# Side-chain swaps in a minibinder against an ArsR-type helix-turn-helix protein

The target is an HTH ArsR-type domain-containing protein from the bacterial candidate phyla, and the sequence used may be just one domain of it.

Target sequence: MDIKNVKTLERVFKGVGNHNRIRILLLISEKPAITLDEIVKVMKANYYTIAEHVNRLKSAGLIIKKYQGRFVGHSLSPYGEKMVKILKGFIG

The site is a mostly helical surface formed by the two ends of the target chain. The binder has 69 residues and three helices, and it faces this surface mainly with its first and third.

Starting binder: MSDIIEAIIEALRSVQPSSNYEEAEREFRELLRERLAEFFSDPRRRRRLFDGFIDLFREAAREAAAAAQ

Computed backbone of the complex, before any changes:
């Protein structure tokens, strides 16, 4: 196993080491191109807290930004898609 | 949730460093099967999770190969 592959997977798994980040990732899977403001409304939480969670998901490689002019939406990366399938397997 | 994720990370770390991807994947599959059996008794759930983790492992391998270009 290449050491780079292990570090990549560790980063990706740590990105979902928080229950709010899991909820946000699942929300993005249900509503592609969802904006940060929409995530904040659904999560009913502080804007800066949600922005930090979204940023951590992006840094972990789980989500990507989708630009539509001035509007920024969020969608799953290939890692994000596979992680959502895993997370749904845990739930049931 | 975090318990099974940590167990999977430990399994990844215990796979020996190797230039042979196929051997590394085979080792990970064996360890993953063992770890999933520790956390889940339902064989259908184990199979779905097993396939999901293998997909993720392969995605990381594809990314590593692309980054080496």
């Amino acid at each position: 196993m290449d050491i780079k592959n292990v570090k990549t997977l560790e980063r990706v798994f740590k990105g979902v080491g928080n229950h709010n980040r899991i909820r946000i990732l699942l929300l993005i899977s249900e509503k592609p191109a969802i904006t940060l403001d929409e995530i904040v409304k659904v999560m009913k939480a502080n804007y800066y807290t949600i922005a930090e969670h979204v940023n951590r998901l992006k840094s972990a490689g789980l989500i990507i930004k989708k630009y539509q002019g001035r509007f920024v939406g969020h969608s799953l990366s290939p890692y994000g898609e596979k992680m959502v399938k895993i997370l749904k397997g845990f739930i049931g | 949730m975090s318990d099974i994720i940590e167990a999977i990370i430990e399994a990844l770390r215990s796979v020996q460093p190797s230039s042979n991807y196929e051997e590394a994947e085979r080792e990970f599959r064996e360890l993953l099967r063992e770890r999933l059996a520790e956390f889940f008794s339902d064989p259908r759930r184990r199979r779905r999770l097993f396939d999901g983790f293998i997909d993720l492992f392969r995605e990381a391998a594809r990314e590593a190969a692309a980054a080496a270009q």

All structures and binding effects described here are computed, not measured. Each step makes one or more swaps in the parent sequence, meaning the best design so far, and is compared with it.

## 1. Leucine in place of Ala60

With leucine in place of Ala60 in its third helix, the design is expected to be a weaker binder. The alanine rests against the target's Leu9, whereas the variant has no reliable modelled placement. Leucine suits a hydrophobic neighbour chemically, so the likely difficulty is its length.

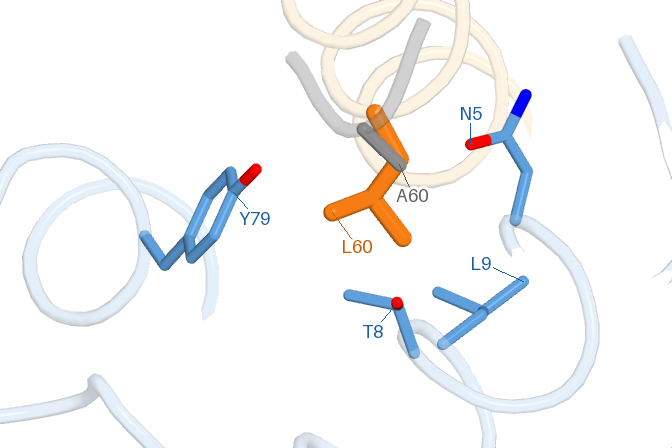
Leucine replaces binder Ala60 near target Asn5, Thr8, Leu9 and Tyr79, with the old side chain gray, the new one orange and target residues blue. Here and below, any dashes link polar atoms that lie close in one sampled model; a bond that most other predictions lack is treated as absent in the text.

## 2. Histidine in place of Ile4

Histidine in place of Ile4, in the binder's first helix, is expected to reduce affinity. Isoleucine lies against the target's Phe90, and with histidine the docking becomes uncertain. A polar ring is plausibly a poorer partner for this greasy surface than an aliphatic side chain.

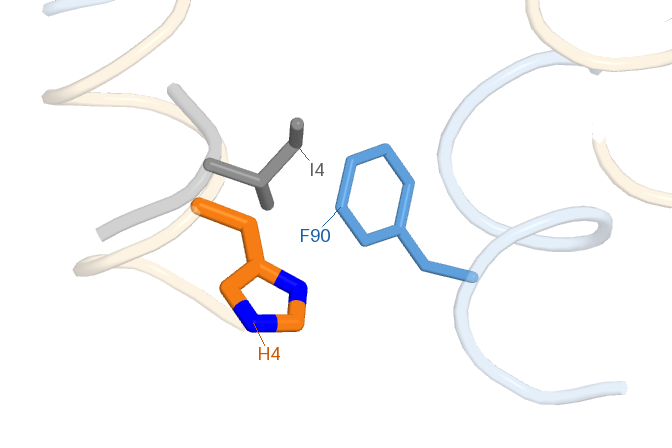
Histidine replaces binder Ile4 beside target Phe90.

## 3. Tryptophan in place of Leu49

The binder with tryptophan in place of Leu49 is predicted to bind more weakly. This third-helix leucine covers the target's Ile86, Gly89 and Phe90. The variant's position is unresolved, but glycine lets a neighbouring helix come very close, and a rigid indole may not fit such a gap.

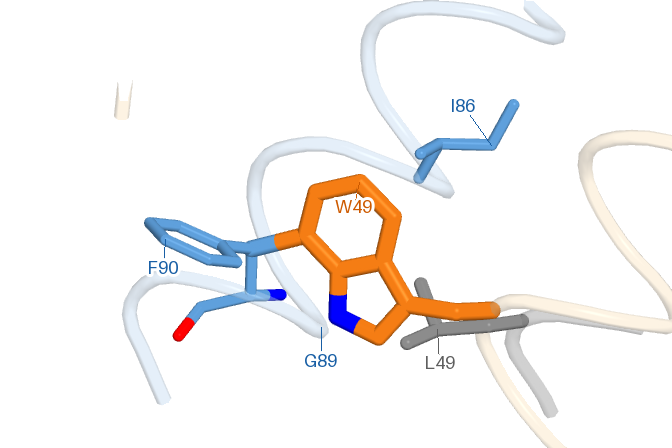
Tryptophan replaces binder Leu49 near target Ile86, Gly89 and Phe90.

## 4. Methionine in place of Phe57

Putting methionine in place of Phe57 in the third helix is predicted to be damaging. The ring contacts the target's Met1 and Leu9, and no dependable complex emerges without it. Methionine is also hydrophobic, which suggests that the ring's breadth or rigidity matters.

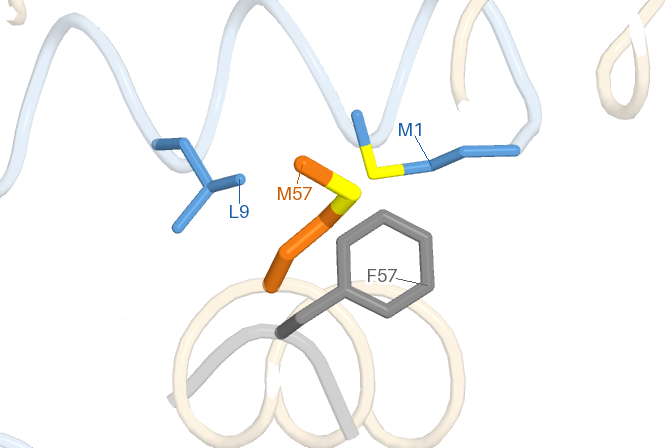
Methionine replaces binder Phe57 near target Met1 and Leu9.

## 5. Tyrosine in place of Phe40, valine in place of Leu49, aspartate in place of Glu59

Tyrosine in place of Phe40, valine in place of Leu49 and aspartate in place of Glu59 are together expected to reduce affinity. In the parent sequence, the binder's loop residue Phe40 and its Leu49 both meet the target's Phe90, while Glu59 lies along the target's Tyr79 and Lys82.

The variant adds a hydroxyl near a hydrophobic patch and shortens two interface side chains. Any of these could be responsible, and the docking is too uncertain to say which.

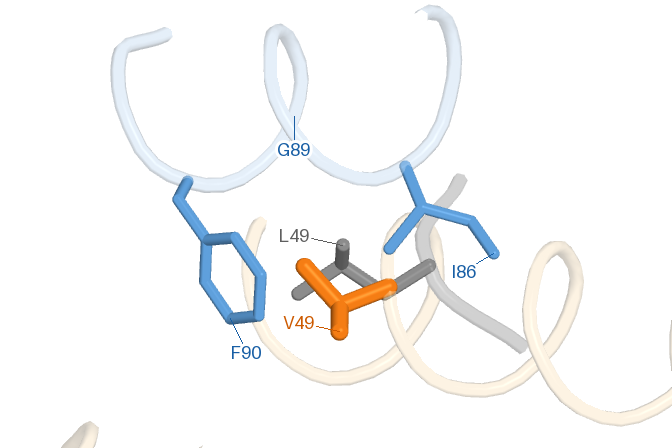
Valine replaces binder Leu49 near target Ile86, Gly89 and Phe90.

## 6. Histidine in place of Asp55, aspartate in place of Leu56, threonine in place of Ala60

A weaker binder is expected from histidine in place of Asp55, aspartate in place of Leu56 and threonine in place of Ala60. On the parent's third helix, Asp55 meets the target's Lys82, Ala60 meets Leu9, and Leu56 nestles among Phe13, Tyr79, Lys82 and Ile86.

The variant has no trustworthy bound arrangement. Burying a carboxylate at position 56 would be costly, making it a natural suspect, but the swaps are not separated.

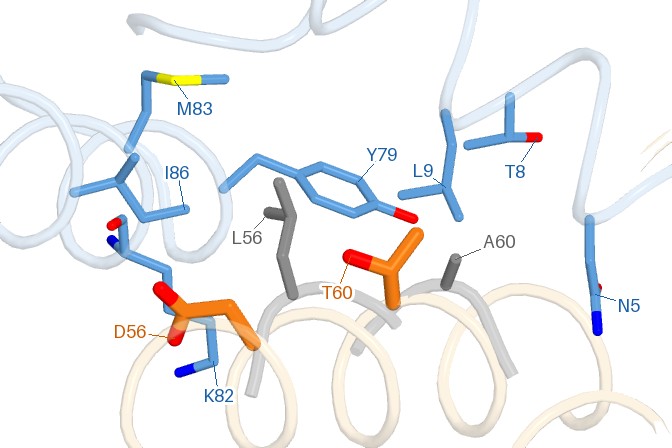
Aspartate replaces binder Leu56 and threonine replaces Ala60, overlaid on the earlier design's pose near target Leu9, Tyr79, Lys82 and Ile86.

## 7. Tyrosine in place of Ile5

Tyrosine in place of Ile5, in the first helix, is predicted to make the design bind more weakly. Isoleucine leans on the target's Phe13, while the tyrosine variant cannot be placed with confidence. A long ring with a polar tip may be hard to accommodate where a compact hydrocarbon fits.

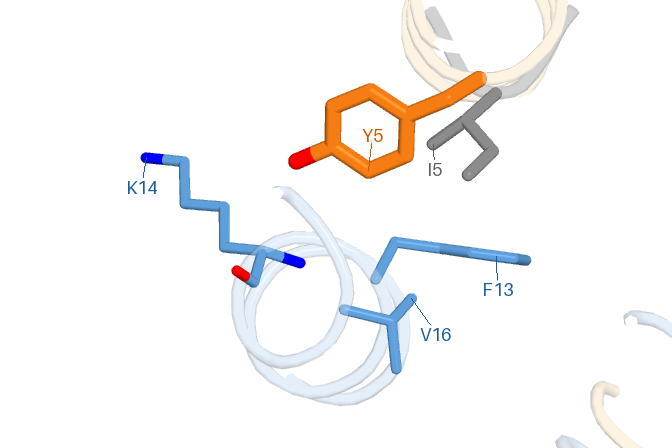
Tyrosine replaces binder Ile5 near target Phe13, Lys14 and Val16.

## 8. Leucine in place of Glu63

Leucine in place of Glu63, late in the third helix, is predicted to be damaging. Glutamate both lies against the target's Tyr79 and hydrogen-bonds to it. The variant's docking is doubtful, but a leucine side chain cannot make that bond, which probably contributes.

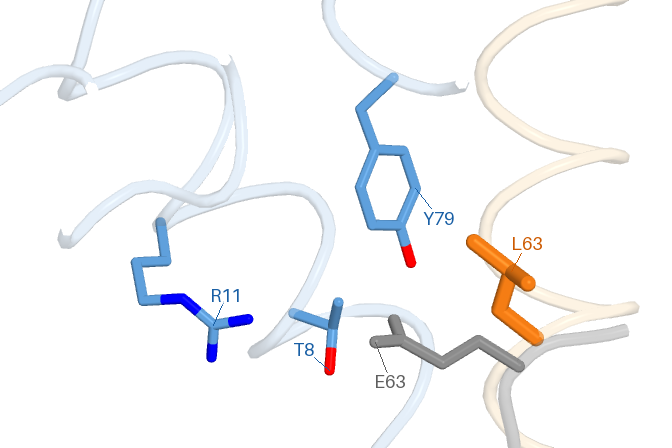
Leucine replaces binder Glu63 near target Thr8, Arg11 and Tyr79.

## 9. Valine in place of Ala60

With valine in place of Ala60, the design is expected to be a much stronger binder. Alanine reaches only the target's Leu9, while valine also touches Asn5, Thr8 and Tyr79, bridging helices from both ends of the target. Elsewhere, the binder's Leu12 gains contact with target Val6, and its Arg62 is no longer close to the like-charged Lys82.

Taken with step 1, this suggests a small hollow that alanine underfills and leucine overfills. Similarly sized threonine appeared only alongside other swaps, so it is no clean test. The valine variant becomes the parent sequence.

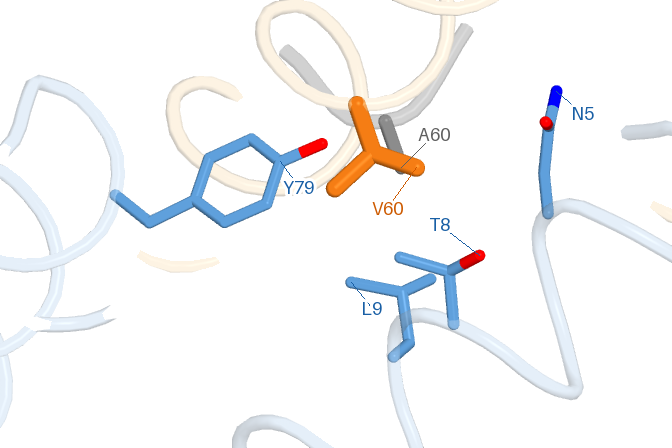
Valine replaces binder Ala60 among target Asn5, Thr8, Leu9 and Tyr79.

## 10. Glycine in place of Pro17

Glycine in place of Pro17, in the loop after the first helix, is expected to enhance affinity. Proline only grazes the target's Ile3, and glycine makes no lasting contact. However, the binder's neighbouring Gln16 now touches target Val6 and hydrogen-bonds to Glu10, while its Arg45 loses a hydrogen bond to the backbone of target Ile91.

The benefit looks indirect, with a more flexible loop perhaps letting Gln16 settle against the target. Glycine is carried forward.

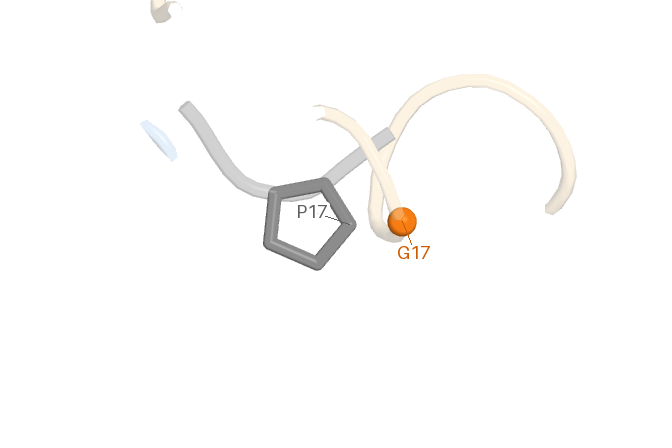
Glycine replaces binder Pro17, with the old binder overlaid on the new pose and no target residue close enough to draw.

## 11. Proline in place of Arg13

The design with proline in place of Arg13 is predicted to bind far more weakly. This first-helix arginine forms a salt bridge with the target's Glu10, despite sitting near the positive Lys14. Proline keeps no steady contact, and the hydrogen bond from binder Gln16 to Glu10 disappears too.

Proline also lacks the backbone NH that a helix needs, so lost charge pairing and helix distortion may both contribute.

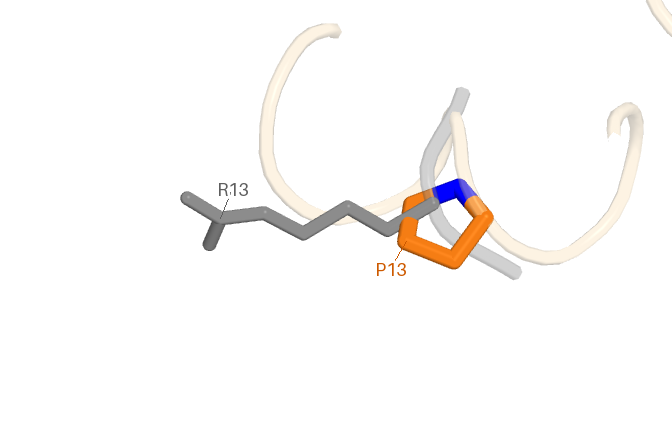
Proline replaces binder Arg13, with the old binder overlaid on the new pose and no target residue near enough to show.

## 12. Alanine in place of Ser18

Alanine in place of Ser18 is predicted to be tolerated, with essentially no change in affinity. Either residue in this binder loop merely brushes the target's Ile3, so the hydroxyl appears to add little. The parent sequence keeps serine.

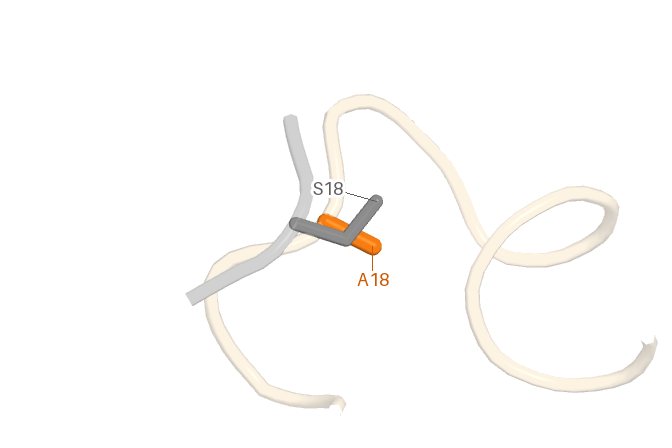
Alanine replaces binder Ser18, with no target residue within drawing range.

## 13. Isoleucine in place of Val15, tyrosine in place of Leu49, phenylalanine in place of Gly52

Combining isoleucine in place of Val15, tyrosine in place of Leu49 and phenylalanine in place of Gly52 is expected to reduce affinity sharply. In the parent, Val15 skims the target's Ile3 and Val6, Gly52 skims Ile86, and Leu49 sits on Ile86, Gly89 and Phe90.

No convincing complex is obtained. Two new rings one helical turn apart could crowd the target's last helix, which would agree with step 3, though no single swap can be blamed.

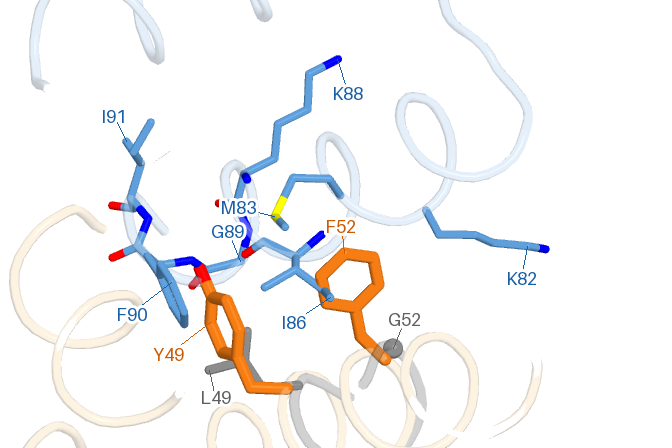
Tyrosine replaces binder Leu49 and phenylalanine replaces Gly52, overlaid on the earlier design's pose near target Ile86, Gly89 and Phe90.

## 14. Threonine in place of Tyr21, glutamine in place of Gly52, isoleucine in place of Phe53

With threonine in place of Tyr21, glutamine in place of Gly52 and isoleucine in place of Phe53, the design is predicted to bind more tightly. Position 21, in the second helix, moves from the target's Met1 to Asp2. Gln52 reaches target Lys85, where glycine only skimmed Ile86. Ile53 keeps the target's Phe13 and Ile86 but gives up Phe90.

Meanwhile, binder Ile5 picks up Phe90, Gln16 reaches target Lys7, and Asp55 forms a salt bridge with Lys82, although Val60 loses Leu9. Glutamine favors a helix more than glycine does, and a smaller residue at 53 may let the surfaces resettle. The credit belongs to the set, and all three swaps enter the parent sequence.

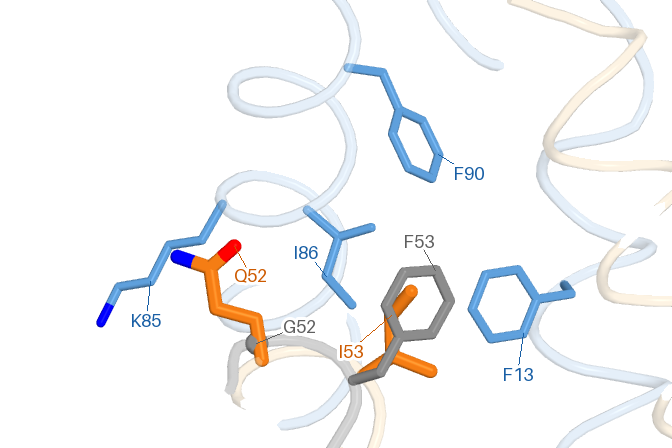
Isoleucine replaces binder Phe53 and glutamine replaces Gly52 near target Phe13, Lys85, Ile86 and Phe90.

## 15. Alanine in place of Ile4, valine in place of Ile9, tyrosine in place of Leu12

Alanine in place of Ile4, valine in place of Ile9 and tyrosine in place of Leu12 are predicted to be very damaging together. Ala4 still touches the target's Phe90, and Val9 keeps Phe13 but loses Lys14. Tyr12 meets target Leu9 and Phe13, whereas leucine spanned Val6, Leu9 and Glu10.

The binder's Gln16 also loses target Lys7, and Phe57 loses Val6. Shrinking two side chains while enlarging a third probably spoils the fit of the first helix, but their separate effects are unknown.

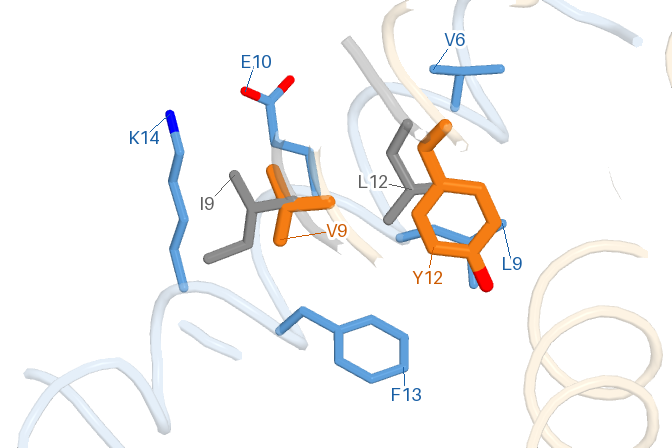
Tyrosine replaces binder Leu12 and valine replaces Ile9 near target Val6, Leu9, Glu10, Phe13 and Lys14.

## 16. Glutamate in place of Ser2, alanine in place of Ser18, aspartate in place of Glu63

Predicted affinity is about the same with glutamate in place of Ser2, alanine in place of Ser18 and aspartate in place of Glu63. Unlike serine, Glu2 reaches the target's Asn18 and His19, hydrogen-bonding to the latter's backbone. Ala18 just brushes target Ile3.

Asp63 preserves the hydrogen bond to target Tyr79. Alongside step 8, this suggests that the carboxylate matters more than its reach. None of these swaps is kept.

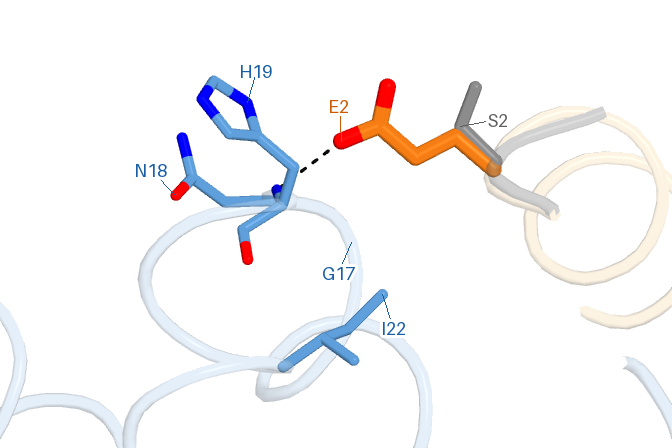
Glutamate replaces binder Ser2 near target Gly17, Asn18, His19 and Ile22.

## 17. Glutamine in place of Glu59

Glutamine in place of Glu59 is expected to leave affinity about where it was. Both side chains lie along the target's Tyr79 and Lys82, so shape seems more important here than charge, perhaps because binder Asp55 already pairs with that lysine. The parent sequence stays as it is.

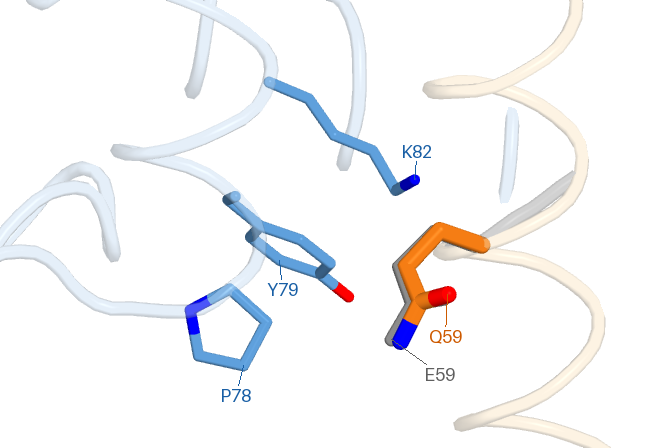
Glutamine replaces binder Glu59 near target Pro78, Tyr79 and Lys82.

## 18. Glutamate in place of Ser2

On its own, glutamate in place of Ser2 is predicted to be tolerated, without a clear gain. It again contacts the target's Asn18 and His19 and forms the backbone hydrogen bond that serine lacks, while binder Gln16 loses target Ile3. A bond at the rim may simply replace one to water, so an added contact need not help. Serine is retained.

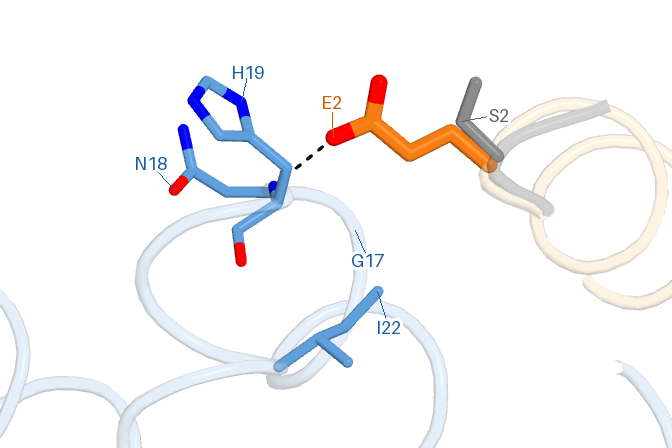
Glutamate replaces binder Ser2 beside target Gly17, Asn18, His19 and Ile22.

## The resulting design

The best design is the one from step 14, which differs from the start by Gly17, Thr21, Gln52, Ile53 and Val60. It is expected to be a much stronger binder than the starting sequence, and its interface is modelled with confidence.

Final binder: MSDIIEAIIEALRSVQGSSNTEEAEREFRELLRERLAEFFSDPRRRRRLFDQIIDLFREVAREAAAAAQ

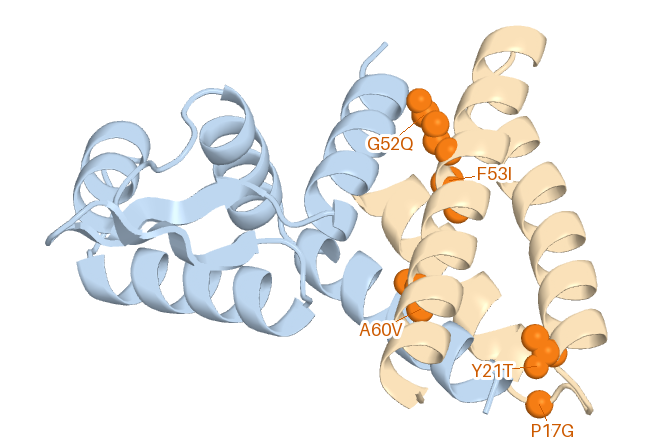
The final complex shows the target in pale blue and the binder in pale orange, with side chains that differ from the start as orange spheres.

## What this target wants from a binder

The predictions favor closely fitted hydrophobic side chains over the target's Val6, Leu9, Phe13, Ile86 and Phe90. The binder supplies isoleucines at 4, 5, 8, 9 and 53, leucines at 12, 49 and 56, and phenylalanines at 40 and 57, though several of these were never varied alone. The clearest size preference is at binder position 60, where valine does better than alanine or leucine.

Around that core, the predictions favor Arg13 and Gln16 facing the target's Glu10, Asp55 facing Lys82, and a carboxylate at 63 for Tyr79. They also favor glycine over proline at binder position 17 and, as a group, Thr21, Gln52 and Ile53. Positions 2, 18 and 59 appear to accept the swaps tried.

The changes to avoid, on these predictions, are bulky or polar rings at binder positions 4, 5 and 49, loss of the ring at 57, proline at 13, and leucine at 60 or 63. Charge at 56 and aromatics at 12 or 52 also look risky, although that evidence comes only from combined swaps.